The target is the PH domain of cnt-1, an Arf-GAP with ANK repeat and PH domain-containing protein from Caenorhabditis elegans.

Target sequence: DVMMEGYLYKRSSNAFKTWNRRWFQIKDKQLLYSHRSTDLEPATIMEENLRICLVRPAPSNIDRIGCFELVTPTRIHLLQADSESLCQDWMRALQRTIL

Starting nanobody, numbered sequentially like the target: QVQLQESGGGTVQPGGSLKLSCSAAPEDYSKLKQAGWFRQAPGQEREFVAGIWLSIGATYYADSVKGRFTISRDNAMNAVYLQMNSVKAEDTAVYYCAAASEYGPLVRAESYAYWGQGTQVTVSS

Co-folded model of the target and the binder:
């Protein structure tokens, strides 16, 4: 069911550029997140169809370790894993899901 | 600099069909990562119509054309196409082919470095 899950930080798109920690899941070709799902509250769908997305390392002007981007037809999501190793794991899982 | 050659514009009746083409020299086309079609009607801002990521073939459409228009690629012919079906008067515009050598959001004009001169499509009875 769940192809991969774990905590990532996502950077808000607003002017404050805050980094928010969320529980992410790759499930059914979708990317979902929640604060922590131990109840019946449904996860938020970040992307409902990963097959039309691309994943790449974050640009060099991001001075944070473990960042990557999910490029969609409409926007770019900037995400950060807890380590460079986890970042590579996430990018690999996303790439497999996109293919 | 990549030069894009558009063709296929013209006059078409409501409900009809028209196919637009956009091509580049082989060496230029091989470096492109995405292409798209934008349009601009008189007195309106340029708007996104359709886009494609050339390596994987994934497509995306503006809501106003979804189900009626199809973007496609033929990498062997170094070309991108826009098949326009069931056209409406509101589709009347100058259509621009756009392309980029880097990936970015398909809907944003800022994602595209190269632009054609535009081809007129007129839907009239």
């Amino acid at each position: 069911d769940v192809m991969m899950e774990g905590y990532l930080y996502k950077r808000s798109s607003n002017a404050f550029k805050t980094w928010n920690r969320r529980w992410f899941q790759i499930k059914d070709k979708q990317l979902l997140y929640s604060h922590r799902s131990t109840d019946l509250e449904p996860a938020t769908i970040m992307e409902e169809n990963l097959r039309i997305c691309l994943v790449r390392p974050a640009p060099s002007n991001i001075d944070r370790i473990g960042c990557f981007e999910l490029v969609t037809p409409t926007r770019i999501h900037l995400l950060q894993a807890d380590s460079e190793s986890l970042c590579q794991d996430w990018m690999r899982a996303l790439q497999r899901t996109i293919l | 600099q990549v030069q894009l050659q558009e063709s296929g514009g013209g006059t078409v009746q409501p409900g009809g069909s028209l196919k637009l083409s956009c091509s580049a020299a082989p060496e230029d086309y091989s470096k492109l990562k995405q292409a798209g079609w934008f349009r601009q009607a008189p007195g309106q801002e340029r708007e996104f119509v359709a886009g494609i990521w050339l390596s994987i073939g994934a497509t995306y459409y503006a809501d106003s054309v979804k189900g009626r228009f199809t973007i496609s690629r033929d990498n062997a012919m170094n070309a991108v196409y826009l098949q326009m079906n069931s056209v409406k008067a509101e589709d009347t515009a100058v259509y621009y082919c756009a392309a980029a050598s880097e990936y970015g959001p398909l809907v944003r004009a800022e994602s595209y470095a190269y632009w054609g001169q535009g081809t007129q499509v007129t839907v009239s009875s």

All structures and effects on binding described here are computational predictions, not measurements.

The first design combines I56R in the nanobody's CDR2 with V107T in CDR3. I56 only grazes target R51, C53 and L54, while V107 packs on target T74 and forms a main-chain hydrogen bond with target P73. The pair is predicted to boost binding and becomes the incumbent, the design to beat. The new arginine hydrogen-bonds to the backbone of target C53, and the threonine keeps valine's contacts while adding a bond to the P73 backbone. Binder W53 also trades some packing for a bond to the backbone of target I52. Polar contacts with exposed main chain plausibly explain the gain, though neither mutation can be credited alone.

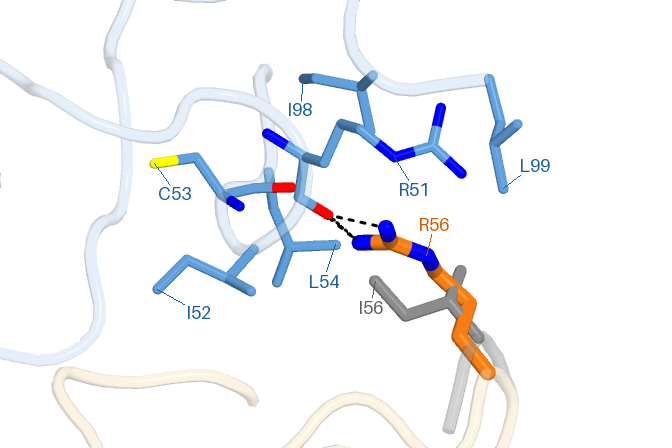
I56R near target R51, C53, L54 and I98, with the old side chain in gray, the new one in orange and target residues in blue. In every panel, a dashed line is a polar contact in that particular model; only those that persist from model to model count as bonds in the text.

Next come W53R in CDR2 and Y103N in CDR3. Both aromatic residues lie against target L54, and W53 also bonds to the target I52 backbone. The calculation favors this design, and both mutations are carried forward. R53 and N103 still pack on L54, and the backbone of N103 bonds to target R56. Packing on L54 evidently needs no ring, but the contacts do not explain the improvement.

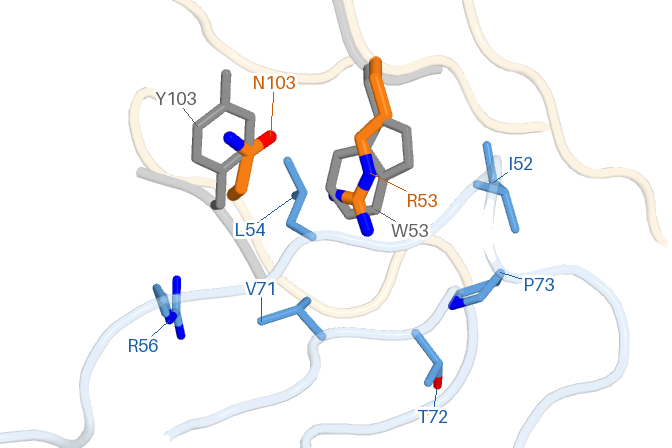
W53R and Y103N beside target I52, L54 and R56.

G104F and T107M both alter CDR3, where G104 brushes target V71 and T107 bonds to the target P73 backbone. The design is predicted to be deleterious and is set aside. The phenylalanine makes only glancing contact with target R56, V71 and I76. Methionine keeps the main-chain bond and packs on target T74, but has no hydroxyl for threonine's additional bond. The added bulk seems to buy too little in return.

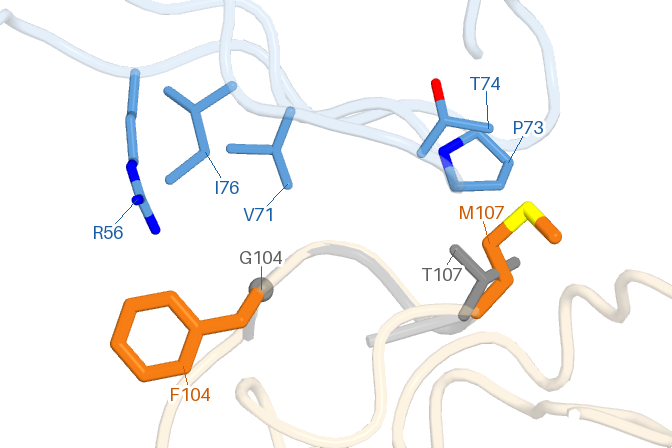
G104F and T107M with target V71, P73, T74 and I76.

R53K and L106I are chemically conservative. R53 rests on target L54, and L106 in CDR3 pairs its backbone with that of target P73. The calculation strongly disfavors the design and finds no reliable binding arrangement. Isoleucine branches right next to the main chain and might disturb that pairing, although the lysine could also contribute.

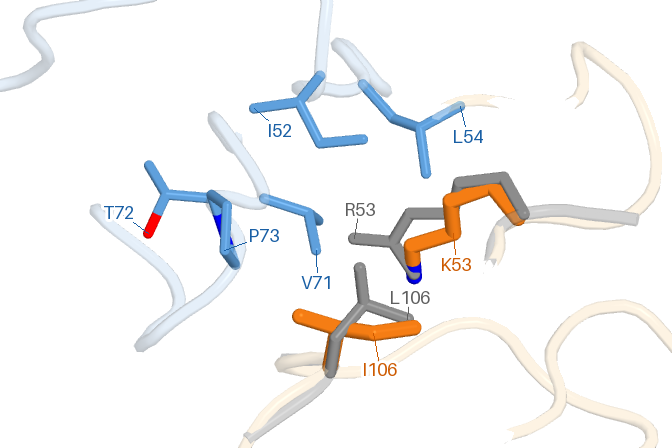
R53K and L106I overlaid on the incumbent's pose, near target I52, L54 and P73.

T59P and Y60F change neighbors in CDR2. T59 scarcely reaches target I52, whereas Y60 packs on target I52 and P73. The pair is predicted to be neutral, so the incumbent stays. Proline remains peripheral, and phenylalanine keeps tyrosine's contacts while also touching target T74. The ring, rather than its hydroxyl, appears to do the work at position 60.

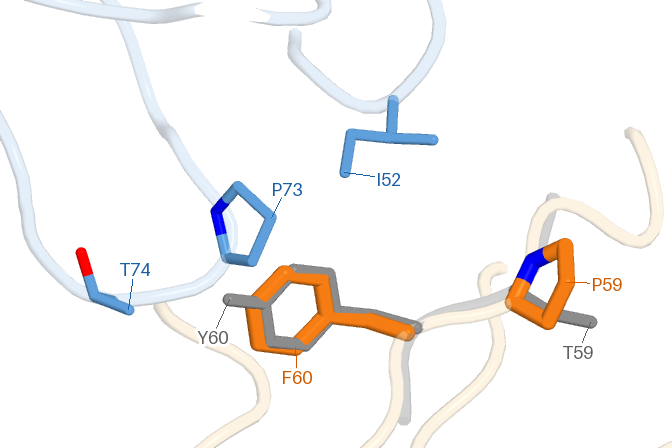
T59P and Y60F next to target I52, P73 and T74.

G104A and P105S act on CDR3, where G104 skims target V71 and P105 lies across target T74, R75 and I76. These mutations are predicted to diminish binding sharply. Alanine makes only faint contacts. Serine hydrogen-bonds to the backbone of target P73 and T74 but no longer packs on R75 or I76. The new bonds may be poor compensation for lost nonpolar contact, and the loop may also need glycine's conformational freedom.

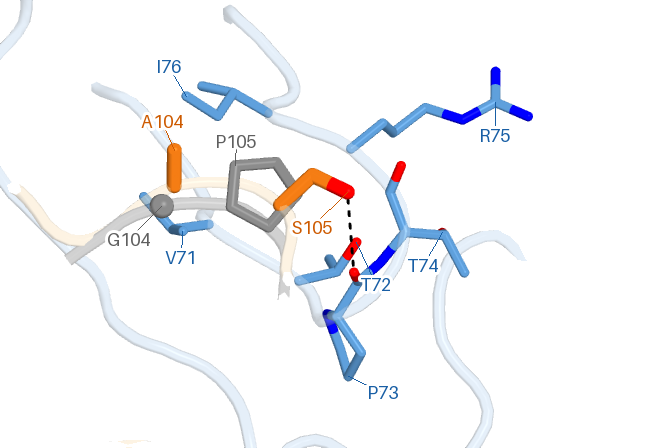
G104A and P105S along target V71 through I76.

The following design pairs N103I with P105L. N103 contacts target L54 and R56, and P105 covers target T74 through I76. The predicted effect is strongly deleterious, and the model cannot place the nanobody with confidence. Both replacements are hydrophobic, so nonpolar character alone seems insufficient. Leucine may reach too far for proline's site, but its effect is not separated from that of isoleucine.

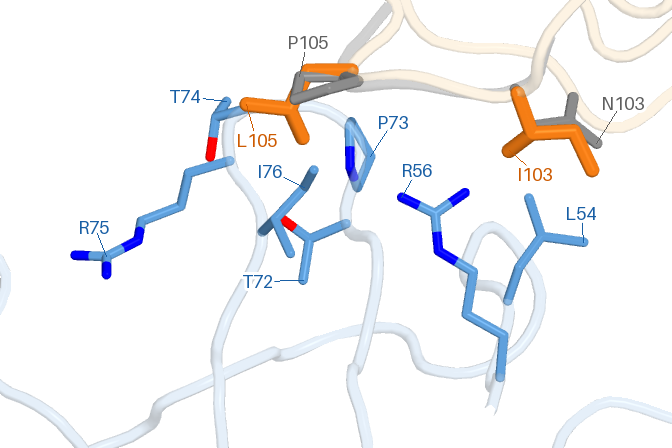
N103I and P105L superimposed on the incumbent's pose, with target L54, R56 and T74 through I76.

P105L now appears with A58Y and Y60N in CDR2. Besides the proline's contacts, these positions supply packing on target I52, from A58 and Y60, and on target P73, from Y60. This design too is heavily disfavored by the calculation, and no dependable complex emerges. P105L is again a suspect, though crowding at 58 or loss of the ring at 60 could be as damaging.

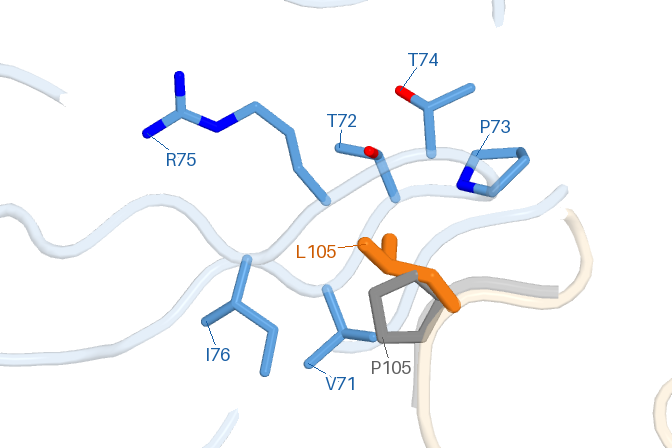
P105L placed on the incumbent's pose, near target T74, R75 and I76.

R53T and T59L replace binder residues that respectively pack on target L54 and lightly touch target I52. Predicted binding is essentially unchanged, and neither mutation is kept. T53 has no persistent contact with the target, and L59 stays marginal. Arginine at 53 thus looks dispensable in this setting, which points toward L106I as the more likely problem in the earlier R53K design.

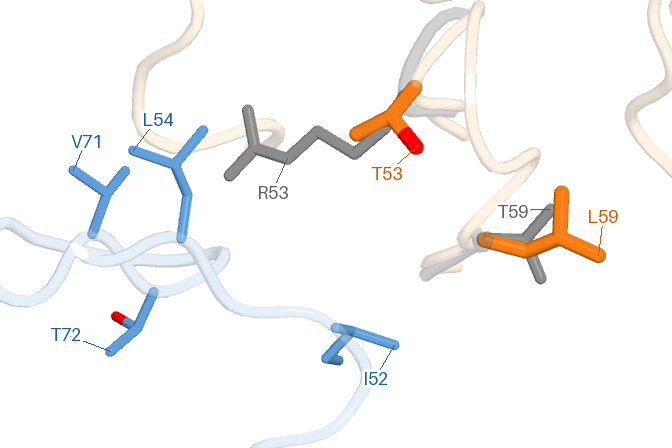
R53T and T59L near target I52 and L54.

A58L and P105V introduce branched aliphatic side chains where A58 meets target I52 and P105 meets target T74, R75 and I76. The pair is predicted to be beneficial and becomes the new incumbent. L58 extends the packing to target R51, while V105 preserves proline's contacts. Elsewhere, binder R53 leaves target L54 and bonds to the target I52 backbone, binder L106 and T107 gain packing on target P73 and T74 respectively, and binder N103 loses its bond to target R56. A reasonable reading is that leucine fills available space while valine stays close to proline's size.

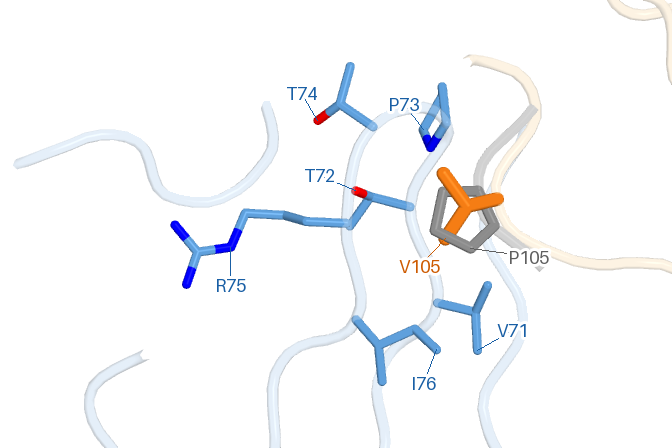
P105V against target T74, R75 and I76.

R53F, R56F and T59P all fall in CDR2. In the incumbent, binder R53 and R56 hydrogen-bond to the backbone of target I52 and I98 respectively, and T59 is at the fringe of I52. The design is predicted to diminish binding greatly. Both phenylalanines settle on target L54, both arginine bonds vanish, and the proline loses steady contact. Because T59P was tolerated before, the exchange of hydrogen-bond donors for rings is the likelier cause.

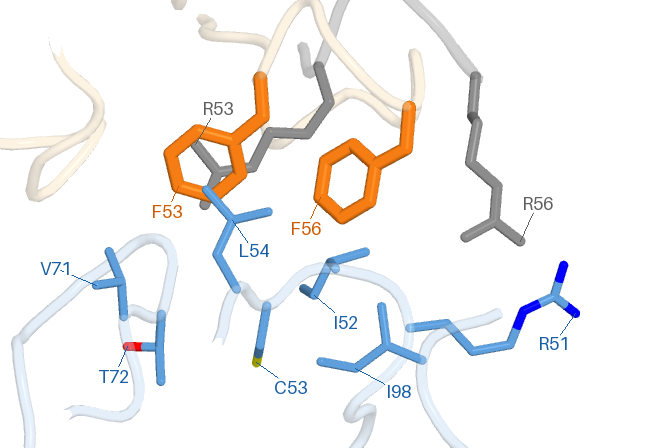
R53F and R56F with target I52, L54 and I98.

Y60W and L106Y enlarge two binder residues that share target P73. Y60 also touches target T74, while L106 packs on target I52 and makes the main-chain bond to P73. The calculation disfavors this pair by a wide margin. Tryptophan reaches I52, but tyrosine at 106 loses it. Binder R56 also loses its bond to target I98, and binder L58 slips off target R51. Larger rings around P73 may push the neighboring contacts out of register.

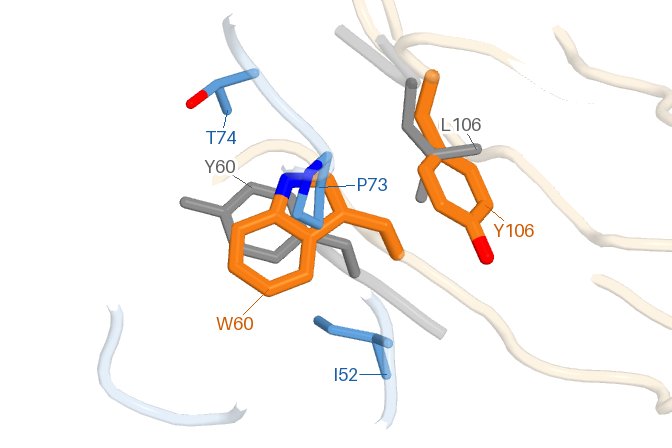
Y60W and L106Y around target I52, P73 and T74.

R53A and L106V instead shorten two side chains that both pack on target I52, with R53 also bonding to its backbone. The design is predicted to be highly deleterious, and its position on the target is left uncertain. Valine shares isoleucine's early branching and lacks leucine's reach, which adds to the suspicion that position 106 is selective. Alanine's loss of the arginine bond may compound the effect.

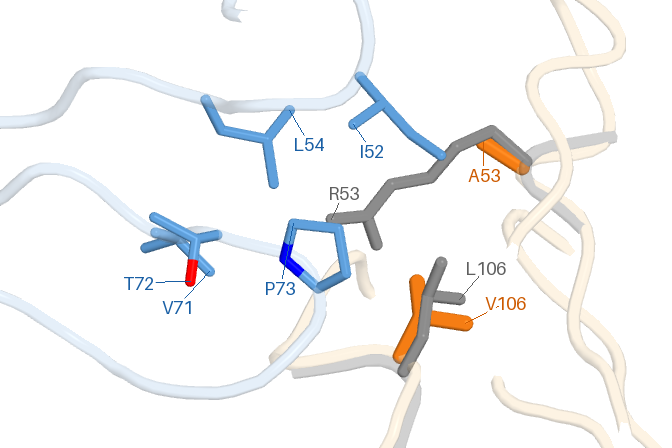
R53A and L106V mapped onto the incumbent's pose, near target I52 and P73.

R53Y and G104W place aromatics at the arginine bonded to target I52 and at the glycine that skirts target L54, V71 and T72. A large drop in binding is predicted. Y53 packs on L54 and bonds to the T72 backbone, and W104 packs on target I76. However, binder L58, L106 and T107 lose their packing on target R51, I52 and T74 respectively. The new contacts appear to come at the expense of the existing fit.

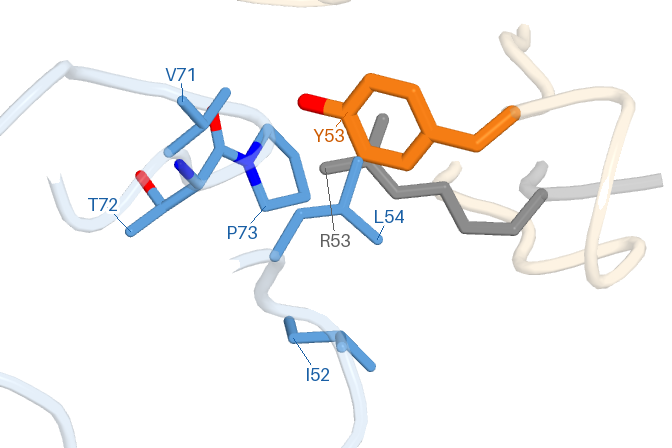
R53Y among target I52, L54, V71 and T72.

With R56W and T107S, the residues changed are the binder arginine bonded to target I98 and the threonine that bonds to target P73 and packs on T74. The design is strongly disfavored by the calculation. Tryptophan merely brushes target L54, the I98 bond is gone, and other binder contacts with target R51 and I52 are lost. Serine retains the P73 bonds but not the T74 packing, suggesting a role for threonine's methyl group. Either mutation could account for the decline.

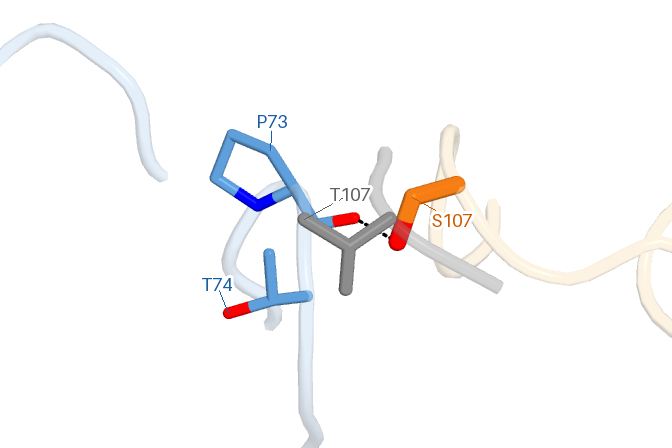
T107S beside target P73 and T74.

Another design combines Q34E in CDR1, Y60F in CDR2 and R108L in CDR3. Q34 has no stable target contact, Y60 packs on target P73 and T74, and R108 lies at the edge of target T74 and R75. The combination is predicted to boost binding and takes over as the incumbent. F60 packs as tyrosine did, and neither E34 nor L108 engages the target consistently, so direct contacts do not explain the gain. Removing positive charge near target R75 might help, but this is untested on its own.

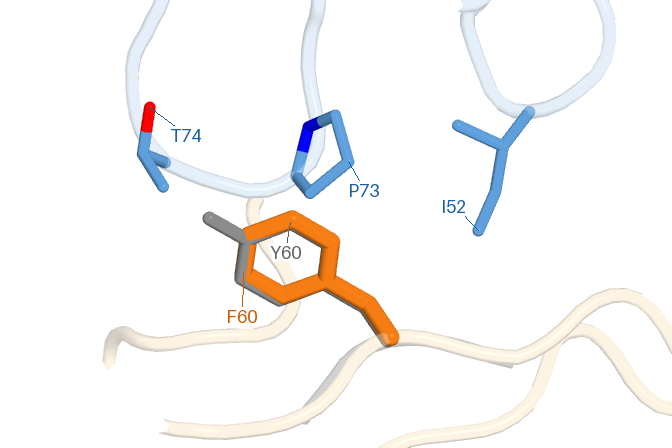
Y60F against target P73 and T74.

V105M and L106S alter adjacent CDR3 residues. V105 spans target T74 through I76, and L106 packs on target I52 and P73 while bonding to the P73 backbone. The pair is predicted to be severely deleterious, with no credible docked structure, and the incumbent stands. Methionine may be too long for 105, as leucine seemed to be, and serine removes the nonpolar bulk at 106.

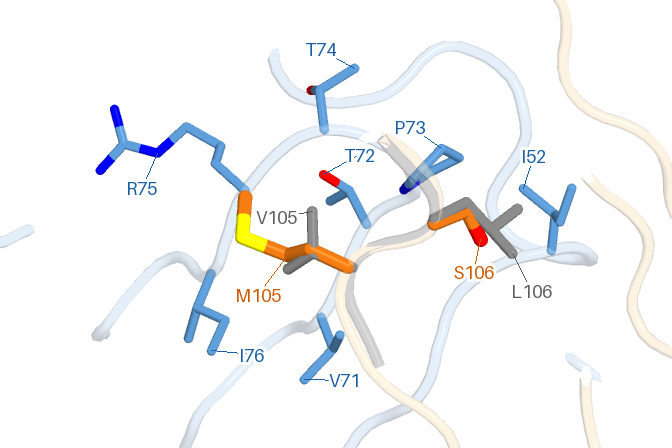
V105M and L106S overlaid on the incumbent's pose, with target I52 and P73 through I76.

The best design overall carries Q34E, W53R, I56R, A58L, Y60F, Y103N, P105V, V107T and R108L. The calculation favors it far above the starting nanobody and models its interface with confidence.

Final sequence: QVQLQESGGGTVQPGGSLKLSCSAAPEDYSKLKEAGWFRQAPGQEREFVAGIRLSRGLTFYADSVKGRFTISRDNAMNAVYLQMNSVKAEDTAVYYCAAASENGVLTLAESYAYWGQGTQVTVSS

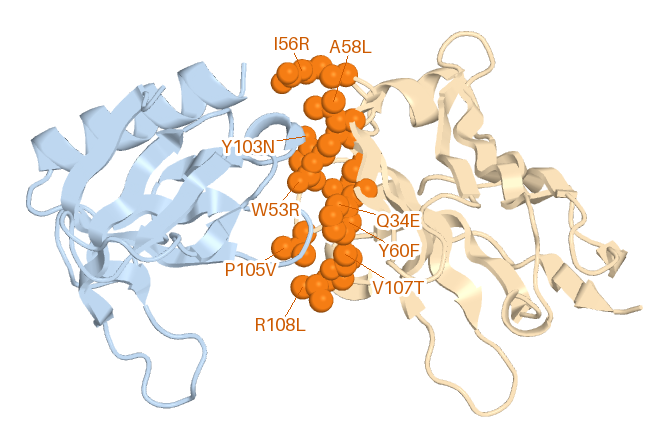
The final complex, with the target in pale blue, the nanobody in pale orange and side chains that differ from the start as orange spheres.

The predictions favor a binder that grips the target's P73–I76 segment through CDR3. They prefer a compact nonpolar residue, valine or proline, at binder position 105, and leucine at 106 to pack on target I52 and P73 while pairing with the P73 backbone. At 107 they prefer threonine, which offers both hydrogen bonding to P73 and packing on T74. Glycine is best retained at 104, and asparagine at 103 suffices to contact target L54.

From CDR2, the predictions favor leucine at 58 against target R51 and I52, and phenylalanine or tyrosine at 60 against target P73 and T74. Arginines at 53 and 56 bond to the backbone of target I52 and I98, although 53 can tolerate threonine and 56 sits near the like charge of target R51. Position 59 appears permissive, and the favored design has glutamate at 34 and leucine at 108, neither in steady contact with the target.

The predictions argue against replacing G104 or L106, putting long or polar side chains at 105, and exchanging the CDR2 arginines for aromatic rings. Since every design changes more than one residue, these preferences are inferred from recurring patterns, and together they favor close-fitting side chains and backbone hydrogen bonds over added bulk.